An arginine on one helix of the target, a GIY-YIG domain-containing protein from Thalassovita, offered a binder two kinds of chemistry: a charged tip for pairing and a hydrocarbon stem for packing. The starting design was a 64-residue minibinder. All structures and effects described here were computed, not measured.

Target sequence: MKHEDRKAAINAYKDRDPAQGIFAIRCPSEGVIWVGSTKDLDKIKNRIWFTLRMGTTPQKDLQRAWNSQGEDGFEFEELERFDADLIDLAQRRMRKERRDYWLEKFAARPF

Starting binder: NEEKKLEKEKEKIVDRVFKQLKKRYPGGKYKGDKKFWRQLDKLILKEIILLLKKKKKKKKKKKQ

Folding the sequences together gives this model.
């Protein structure tokens, strides 16, 4: 039944809504955490790692730590994955409010 | 363009509903409350459906 679900295939082609949420980037040797939000938890790590490798990350403190410690000195963590049943507009507000929650909780730097 | 205008109207709906719903959760208690976020979702969706119905109705009149 699952494999014959044409509705699921159509939704996937219609660019199925990605999982949204909150993430952290940790540099354990420096004891620093950055927290951000994203519309796509599954893609955000690769996008950030790519910009860090290219040296083009807008967060200069993050880029400097990366240049100093190297890729192996960094960790990516998914902090919160939102309920996929919520509409995007509600999740957009959640990204703002939940990011602020995690920033405060970890005394983190904004991503 | 029409897409940007619609997006701004949607943002106004979110802001209004969020502000109104927050009044029921004084002191920032809404932030960790699952019930709050589900209510926000429901109310926003209701307003968006109404907005889209208005847009569709206007589009049909212009075509005729």
């Amino acid at each position: 039944m699952k494999h014959e679900d044409r509705k699921a295939a159509i939704n996937a082609y219609k660019d199925r809504d990605p999982a949204q949420g909150i993430f952290a980037i940790r540099c354990p040797s420096e004891g620093v955490i950055w927290v951000g939000s994203t519309k796509d938890l599954d893609k955000i790590k690769n996008r950030i790692w790519f910009t860090l490798r290219m040296g083009t990350t807008p967060q200069k403190d993050l880029q400097r730590a990366w240049n100093s410690q190297g890729e192996d000195g960094f960790e990516f963590e998914e902090l919160e994955r939102f309920d996929a049943d919520l509409i995007d507009l509600a999740q957009r507000r959640m990204r703002k409010e939940r990011r602020d929650y995690w920033l405060e909780k970890f005394a983190a730097r904004p991503f | 363009n029409e897409e940007k205008k619609l997006e701004k109207e949607k943002e106004k709906i979110v802001d209004r509903v969020f502000k109104q719903l927050k009044k029921r959760y004084p002191g920032g208690k809404y932030k960790g409350d699952k019930k709050f976020w589900r209510q926000l979702d429901k109310l926003i969706l209701k307003e968006i459906i109404l907005l889209l119905k208005k847009k569709k109705k206007k589009k049909k009149k212009k075509k005729q």

That arginine, R93, formed a salt bridge with binder D15, while binder V14, F18 and L40 lay against it. Nearby, the binder's third helix covered the target's nonpolar L86, I87, L89 and A90. This design served as the first lead.

## Candidate 1

With E11Y, D15R, W37M and I44V engineered into the binder, the target was predicted to find it a far looser partner. No reliable pose emerged. The mutations removed the acids paired with target R92 and R93 and shrank two packing side chains. Any of these changes could have contributed.

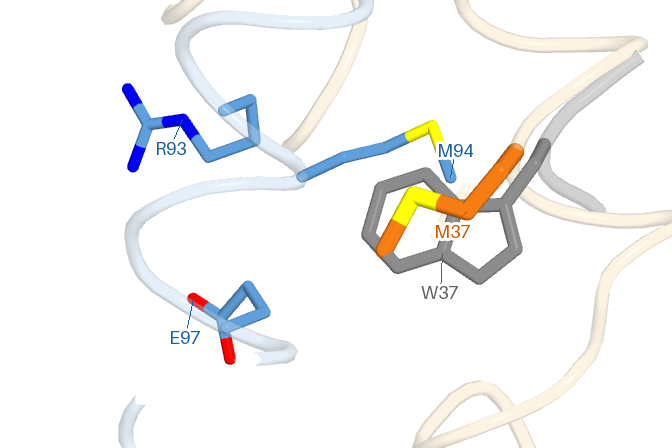
W37M beside target R93, M94 and E97, with the variant laid onto the earlier pose, the old side chain gray, the new one orange and target residues blue. The close-ups each come from a single predicted structure, whose polar contacts are dashed; the description keeps to bonds found in a majority of the models.

## Candidate 2

Carrying G28E, the binder was improved in predicted binding over the starting design and became the current lead. The glycine had made no lasting contact, and the glutamate sat near target E104, a like charge that does not explain the gain. Binder W37 newly packed against target R98, so the benefit may have been indirect.

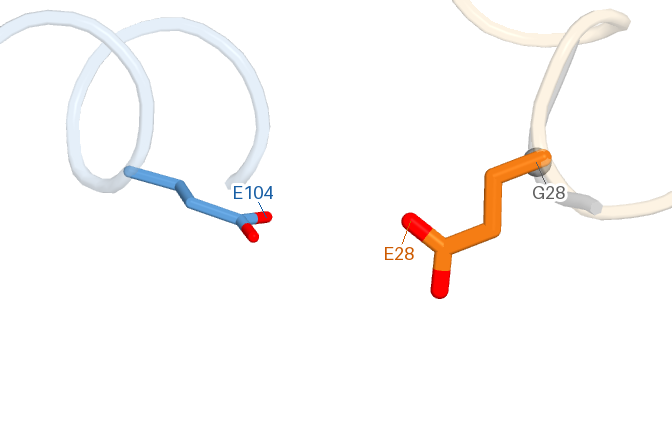
G28E near target E104, with the old binder laid onto the new pose.

## Candidate 3

In the current lead, K10R reduced predicted binding and was dropped. Both side chains reached from the first helix to target L89, but binder L45 lost its contact with target I87. Since the charge was conserved, arginine's broader tip may have been the difficulty.

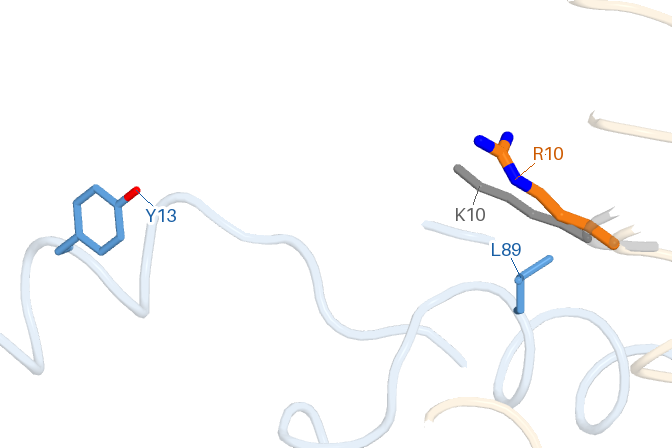
K10R with target Y13 and L89.

## Candidate 4

The L40F variant had a computed affinity similar to that of the current lead and was not adopted. On the third helix, phenylalanine touched target A90 as well as R93, which leucine had already reached. Binder W37 meanwhile lost contact with R93, perhaps offsetting the added packing.

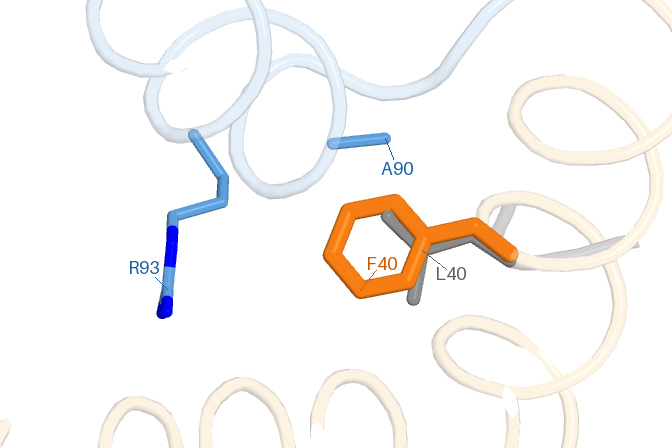
L40F with target A90 and R93.

## Candidate 5

The modelled outcome of R38E, L45F and I49V was a less stable complex, so the current lead stood. Reversing the charge at position 38 broke a salt bridge to target D83, and the shorter V49 no longer reached target A9. F45 still rested on target I87, while binder W37 left R93. The cost could not be assigned to one mutation.

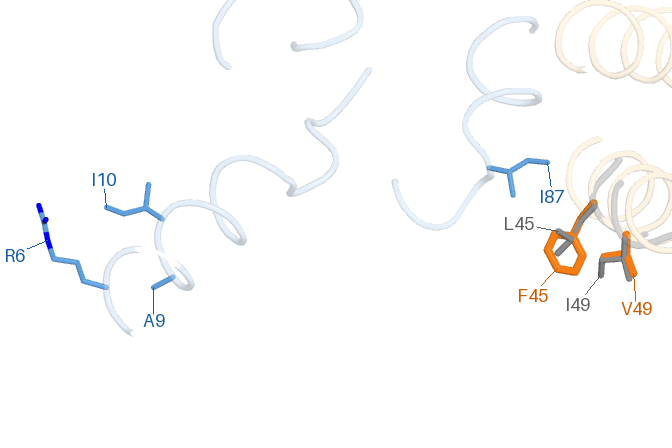
L45F and I49V with target R6, A9, I10 and I87.

## Candidate 6

The expected effect of V14M, K31W and R38L was much weaker binding, and the set was discarded. In the current lead, V14 packed against target L89, K31 met target R98 and Y101, and R38 paired with target D83. Leucine could not keep that salt bridge, but without a dependable pose the cause remained uncertain.

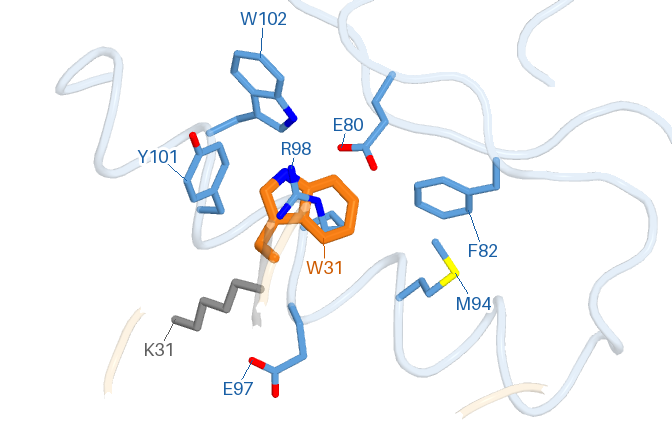
K31W laid onto the earlier pose, among target residues including E97, R98, Y101 and W102.

## Candidate 7

Once K10V, L45M and I49L were introduced, the target was predicted to hold the binder far more loosely, and the current lead was retained. V10 still touched target L89 and M45 still touched I87, which binder D41 now packed against too. Position 49 lost target A9. These modest changes did not account for so large a decline.

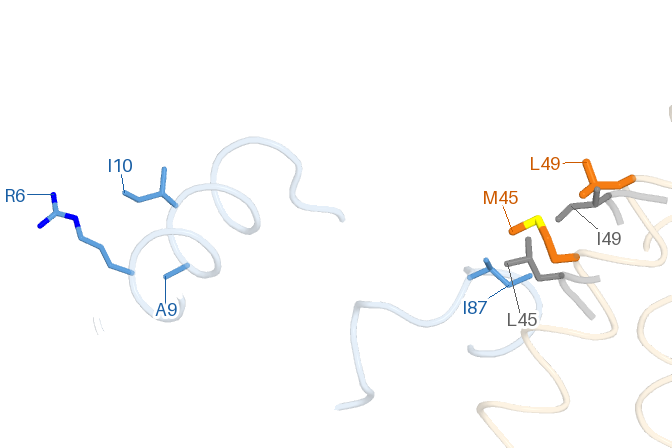
L45M and I49L with target R6, A9, I10 and I87.

## Candidate 8

Carrying F18D, the binder was impaired in predicted binding relative to the current lead. The phenylalanine had lain across target R93 and E97. Aspartate formed a salt bridge with R93 but brought a like charge close to E97. The pose shifted, and binder Y30 lost its hydrogen bond to E97. Apparently neither the ion pair nor new packing on target I87 and A90 made up for the ring.

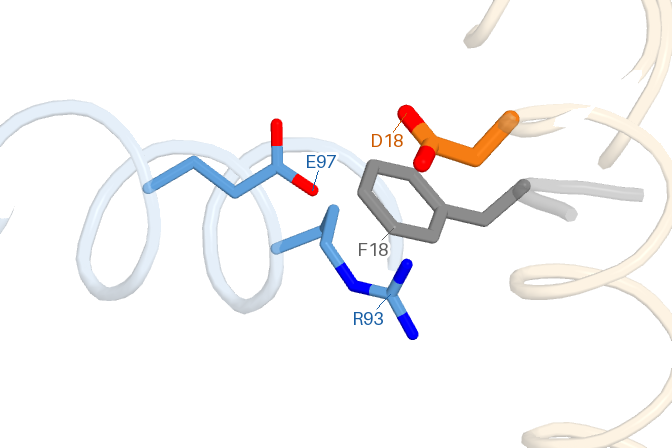
F18D with target R93 and E97.

## Candidate 9

In the current lead, K10V alone sharply reduced predicted binding. Lysine had packed against target L89, whereas the variant could not be placed with confidence. This mutation could therefore have accounted for candidate 7. Valine is short, branched and a poor helix former; taken with K10R, the result suggested a preference for a long, slender side chain.

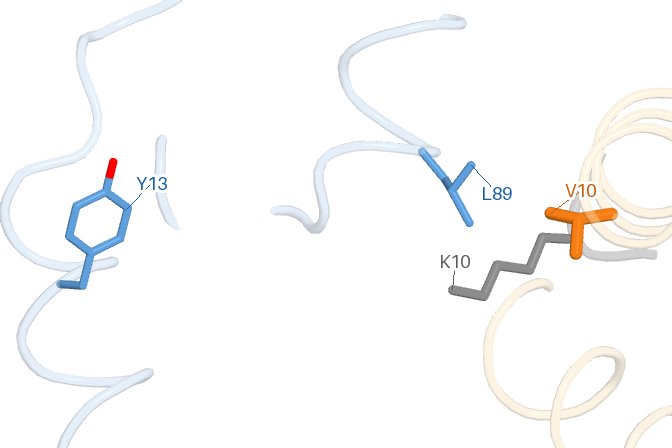
K10V with target Y13 and L89.

## Candidate 10

For the D41Y variant, computed affinity was far below that of the current lead. Aspartate had nestled against L86 in a target loop and hydrogen-bonded to the backbone of I87. The variant had no trustworthy pose, but a plausible reading was that tyrosine was too bulky for so close an approach.

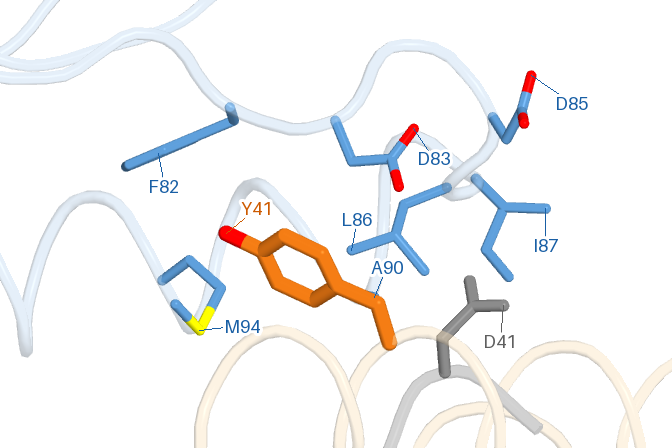
D41Y among target residues including D83, L86, I87 and A90.

## Candidate 11

Together, F18L, E28D, K42R and I49D greatly destabilized the modelled complex, leaving the current lead in place. The set removed the ring lying on target R93 and E97 and put a charge where isoleucine had met target A9. Binder E28 had been near target E104, and K42 had lacked a regular partner. No credible pose was available to help separate these effects.

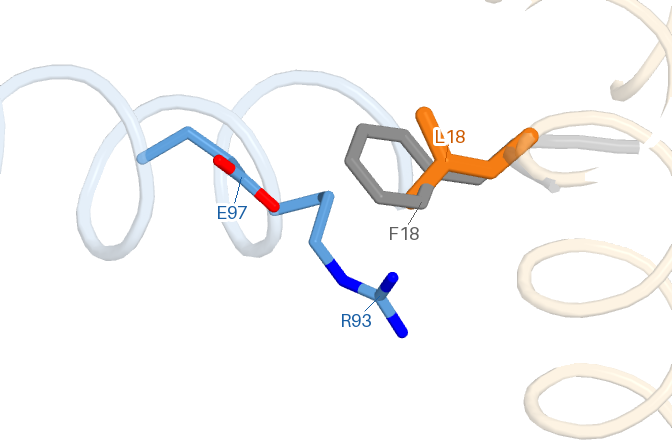
F18L with target R93 and E97.

## Candidate 12

The predicted effect of Y30L was stronger binding, and this candidate became the current lead. Tyrosine, in the second helix, had hydrogen-bonded to target E97, whereas leucine only grazed target R98 and Y101. Binder L40 also lost its packing on R93. The contacts did not explain the gain, although the hydrogen bond appeared dispensable.

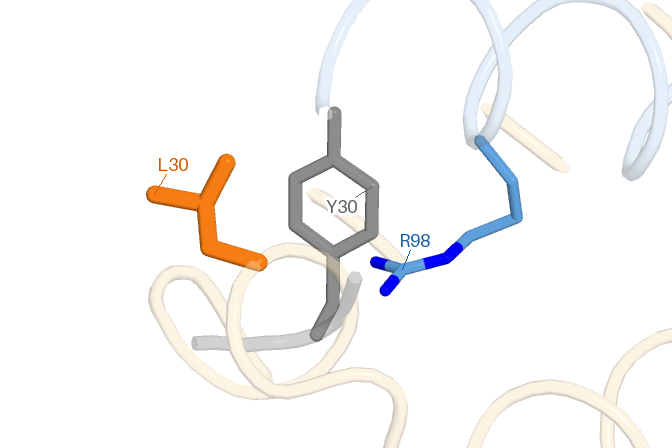
Y30L near target R98, with the old binder laid onto the new pose.

## Candidate 13

With D41S engineered into the current lead, the target was expected to find it a tighter partner, and the mutation was kept. Serine preserved the contact with target L86 and the hydrogen bond to the I87 backbone, though it no longer packed on I87. Considered alongside D41Y, this suggested that the loop suited a small hydrogen-bonding group and needed no charge.

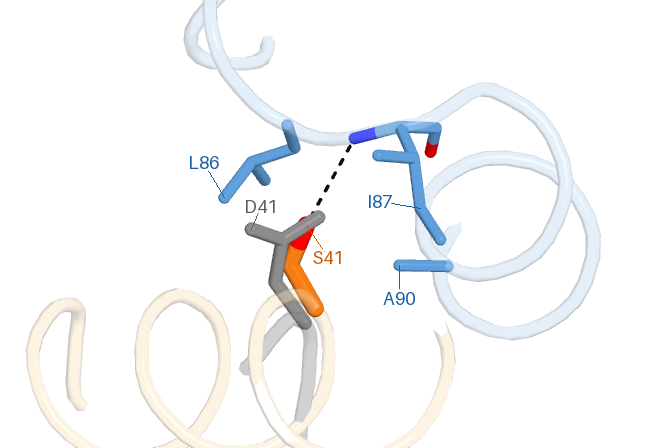
D41S with target L86, I87 and A90.

## Candidate 14

Carrying K29A, L40F and K58E, the binder showed improved predicted binding and replaced the current lead. Position 29, previously unengaged, gained a backbone hydrogen bond to target R98. F40 packed against target A90 and R93, where leucine had merely brushed A90, and position 58 stayed out of contact. Binder W37 and I44 lost target R93 and L89, respectively. L40F had been neutral in candidate 4, so the gain may have depended on its companions or on the altered background.

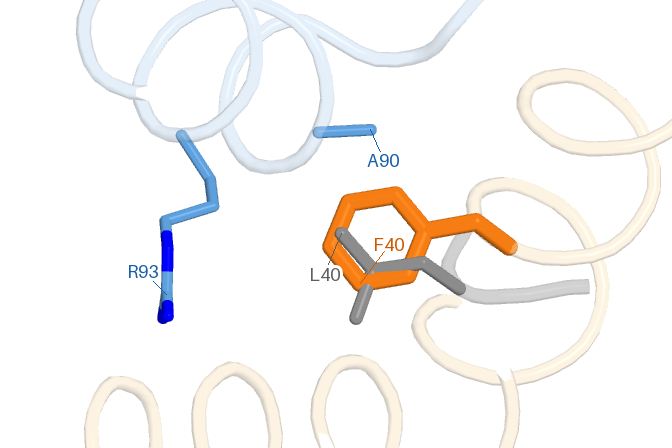
L40F beside target A90 and R93.

## Candidate 15

In this binder, W37Y reduced predicted binding, and the current lead stood. Tryptophan had spanned target M94, E97 and R98; tyrosine instead met D83, D85 and L86 in a shifted pose. Binder F18, K22 and G27 gained contacts, but A29 and L30 lost their backbone hydrogen bonds to target R98, and L30 left Y101. Those losses probably outweighed the gains.

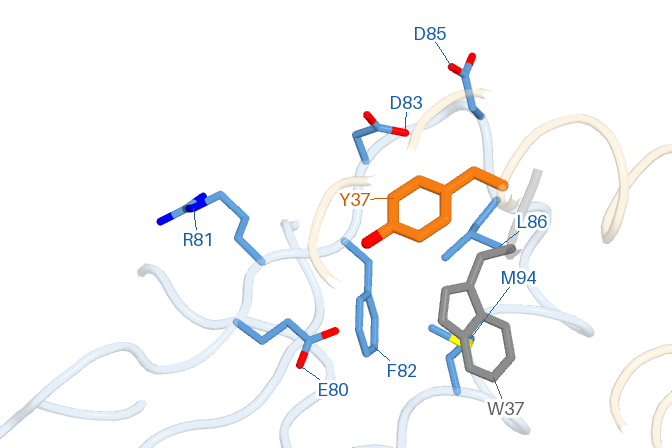
W37Y among target residues including D83, D85, L86 and M94.

## Candidate 16

The K31S variant was similar to the current lead in computed affinity and was not carried forward. Lysine and serine each made only glancing contact with target R98, suggesting that the long, charged side chain contributed little here.

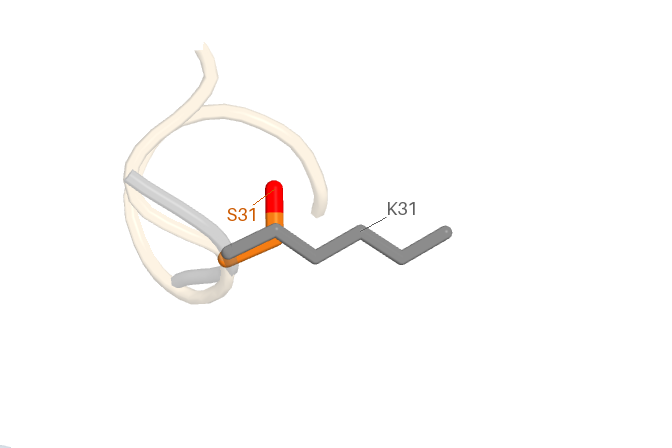
K31S, with no target residue near enough to be drawn.

## Candidate 17

The modelled outcome of K10M, W37Y, I44L and K60A was a more stable complex than the current lead had formed, and the set was kept. L44 added target L89 to the I87 and A90 contacts of isoleucine. M10, long and unbranched like lysine, only skimmed L89, and position 60 remained out of contact. Y37 gave up target E97 but stayed on M94 and R98, while binder K31 gained a backbone hydrogen bond to R98. Because W37Y alone had been unfavorable, its companions presumably accommodated or outweighed it, though none could be credited individually.

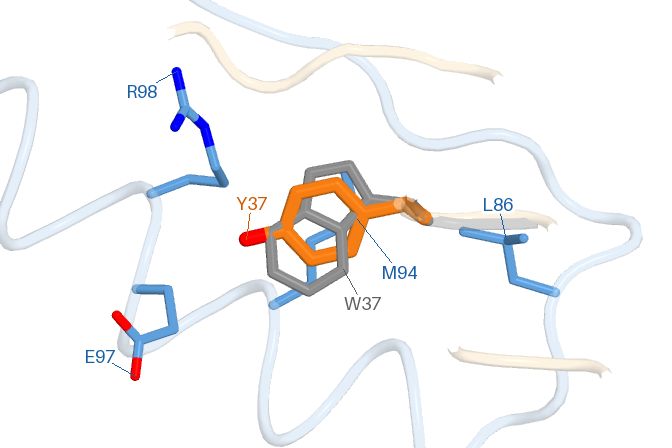
W37Y with target L86, M94, E97 and R98.

## What the target favored

Candidate 17 was the best design overall, with a confidently modelled interface and far better predicted binding than the start. It carried K10M, G28E, K29A, Y30L, W37Y, L40F, D41S, I44L, K58E and K60A.

Final binder: NEEKKLEKEMEKIVDRVFKQLKKRYPGEALKGDKKFYRQFSKLLLKEIILLLKKKKKEKAKKKQ

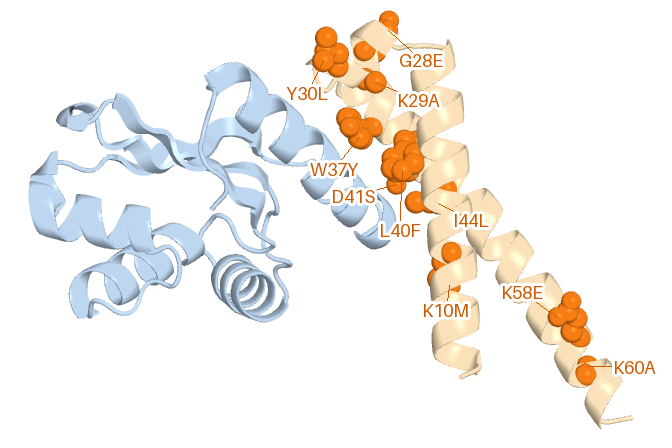
The final complex, with the target pale blue, the binder pale orange and side chains that differ from the start as orange spheres.

The predictions favored a binder that covered target I87, L89 and A90 with nonpolar side chains, here V14, F40, L44, L45 and I48. Target R93 was flanked by binder F18 and F40 and paired with D15, while binder R38 paired with target D83, although neither salt bridge was tested in isolation. The backbone of binder positions 29 to 31 held target R98, with L30 against Y101 and an aromatic ring at position 37 against M94 and R98.

Single mutations pointed to a small hydrogen-bonding residue at binder position 41, leucine over tyrosine at 30, glutamate over glycine at 28 and a slender chain at 10. The predictions disfavored tyrosine's bulk at 41, aspartate at 18, and valine or arginine at 10, and they supported tyrosine at 37 only in the company of other mutations.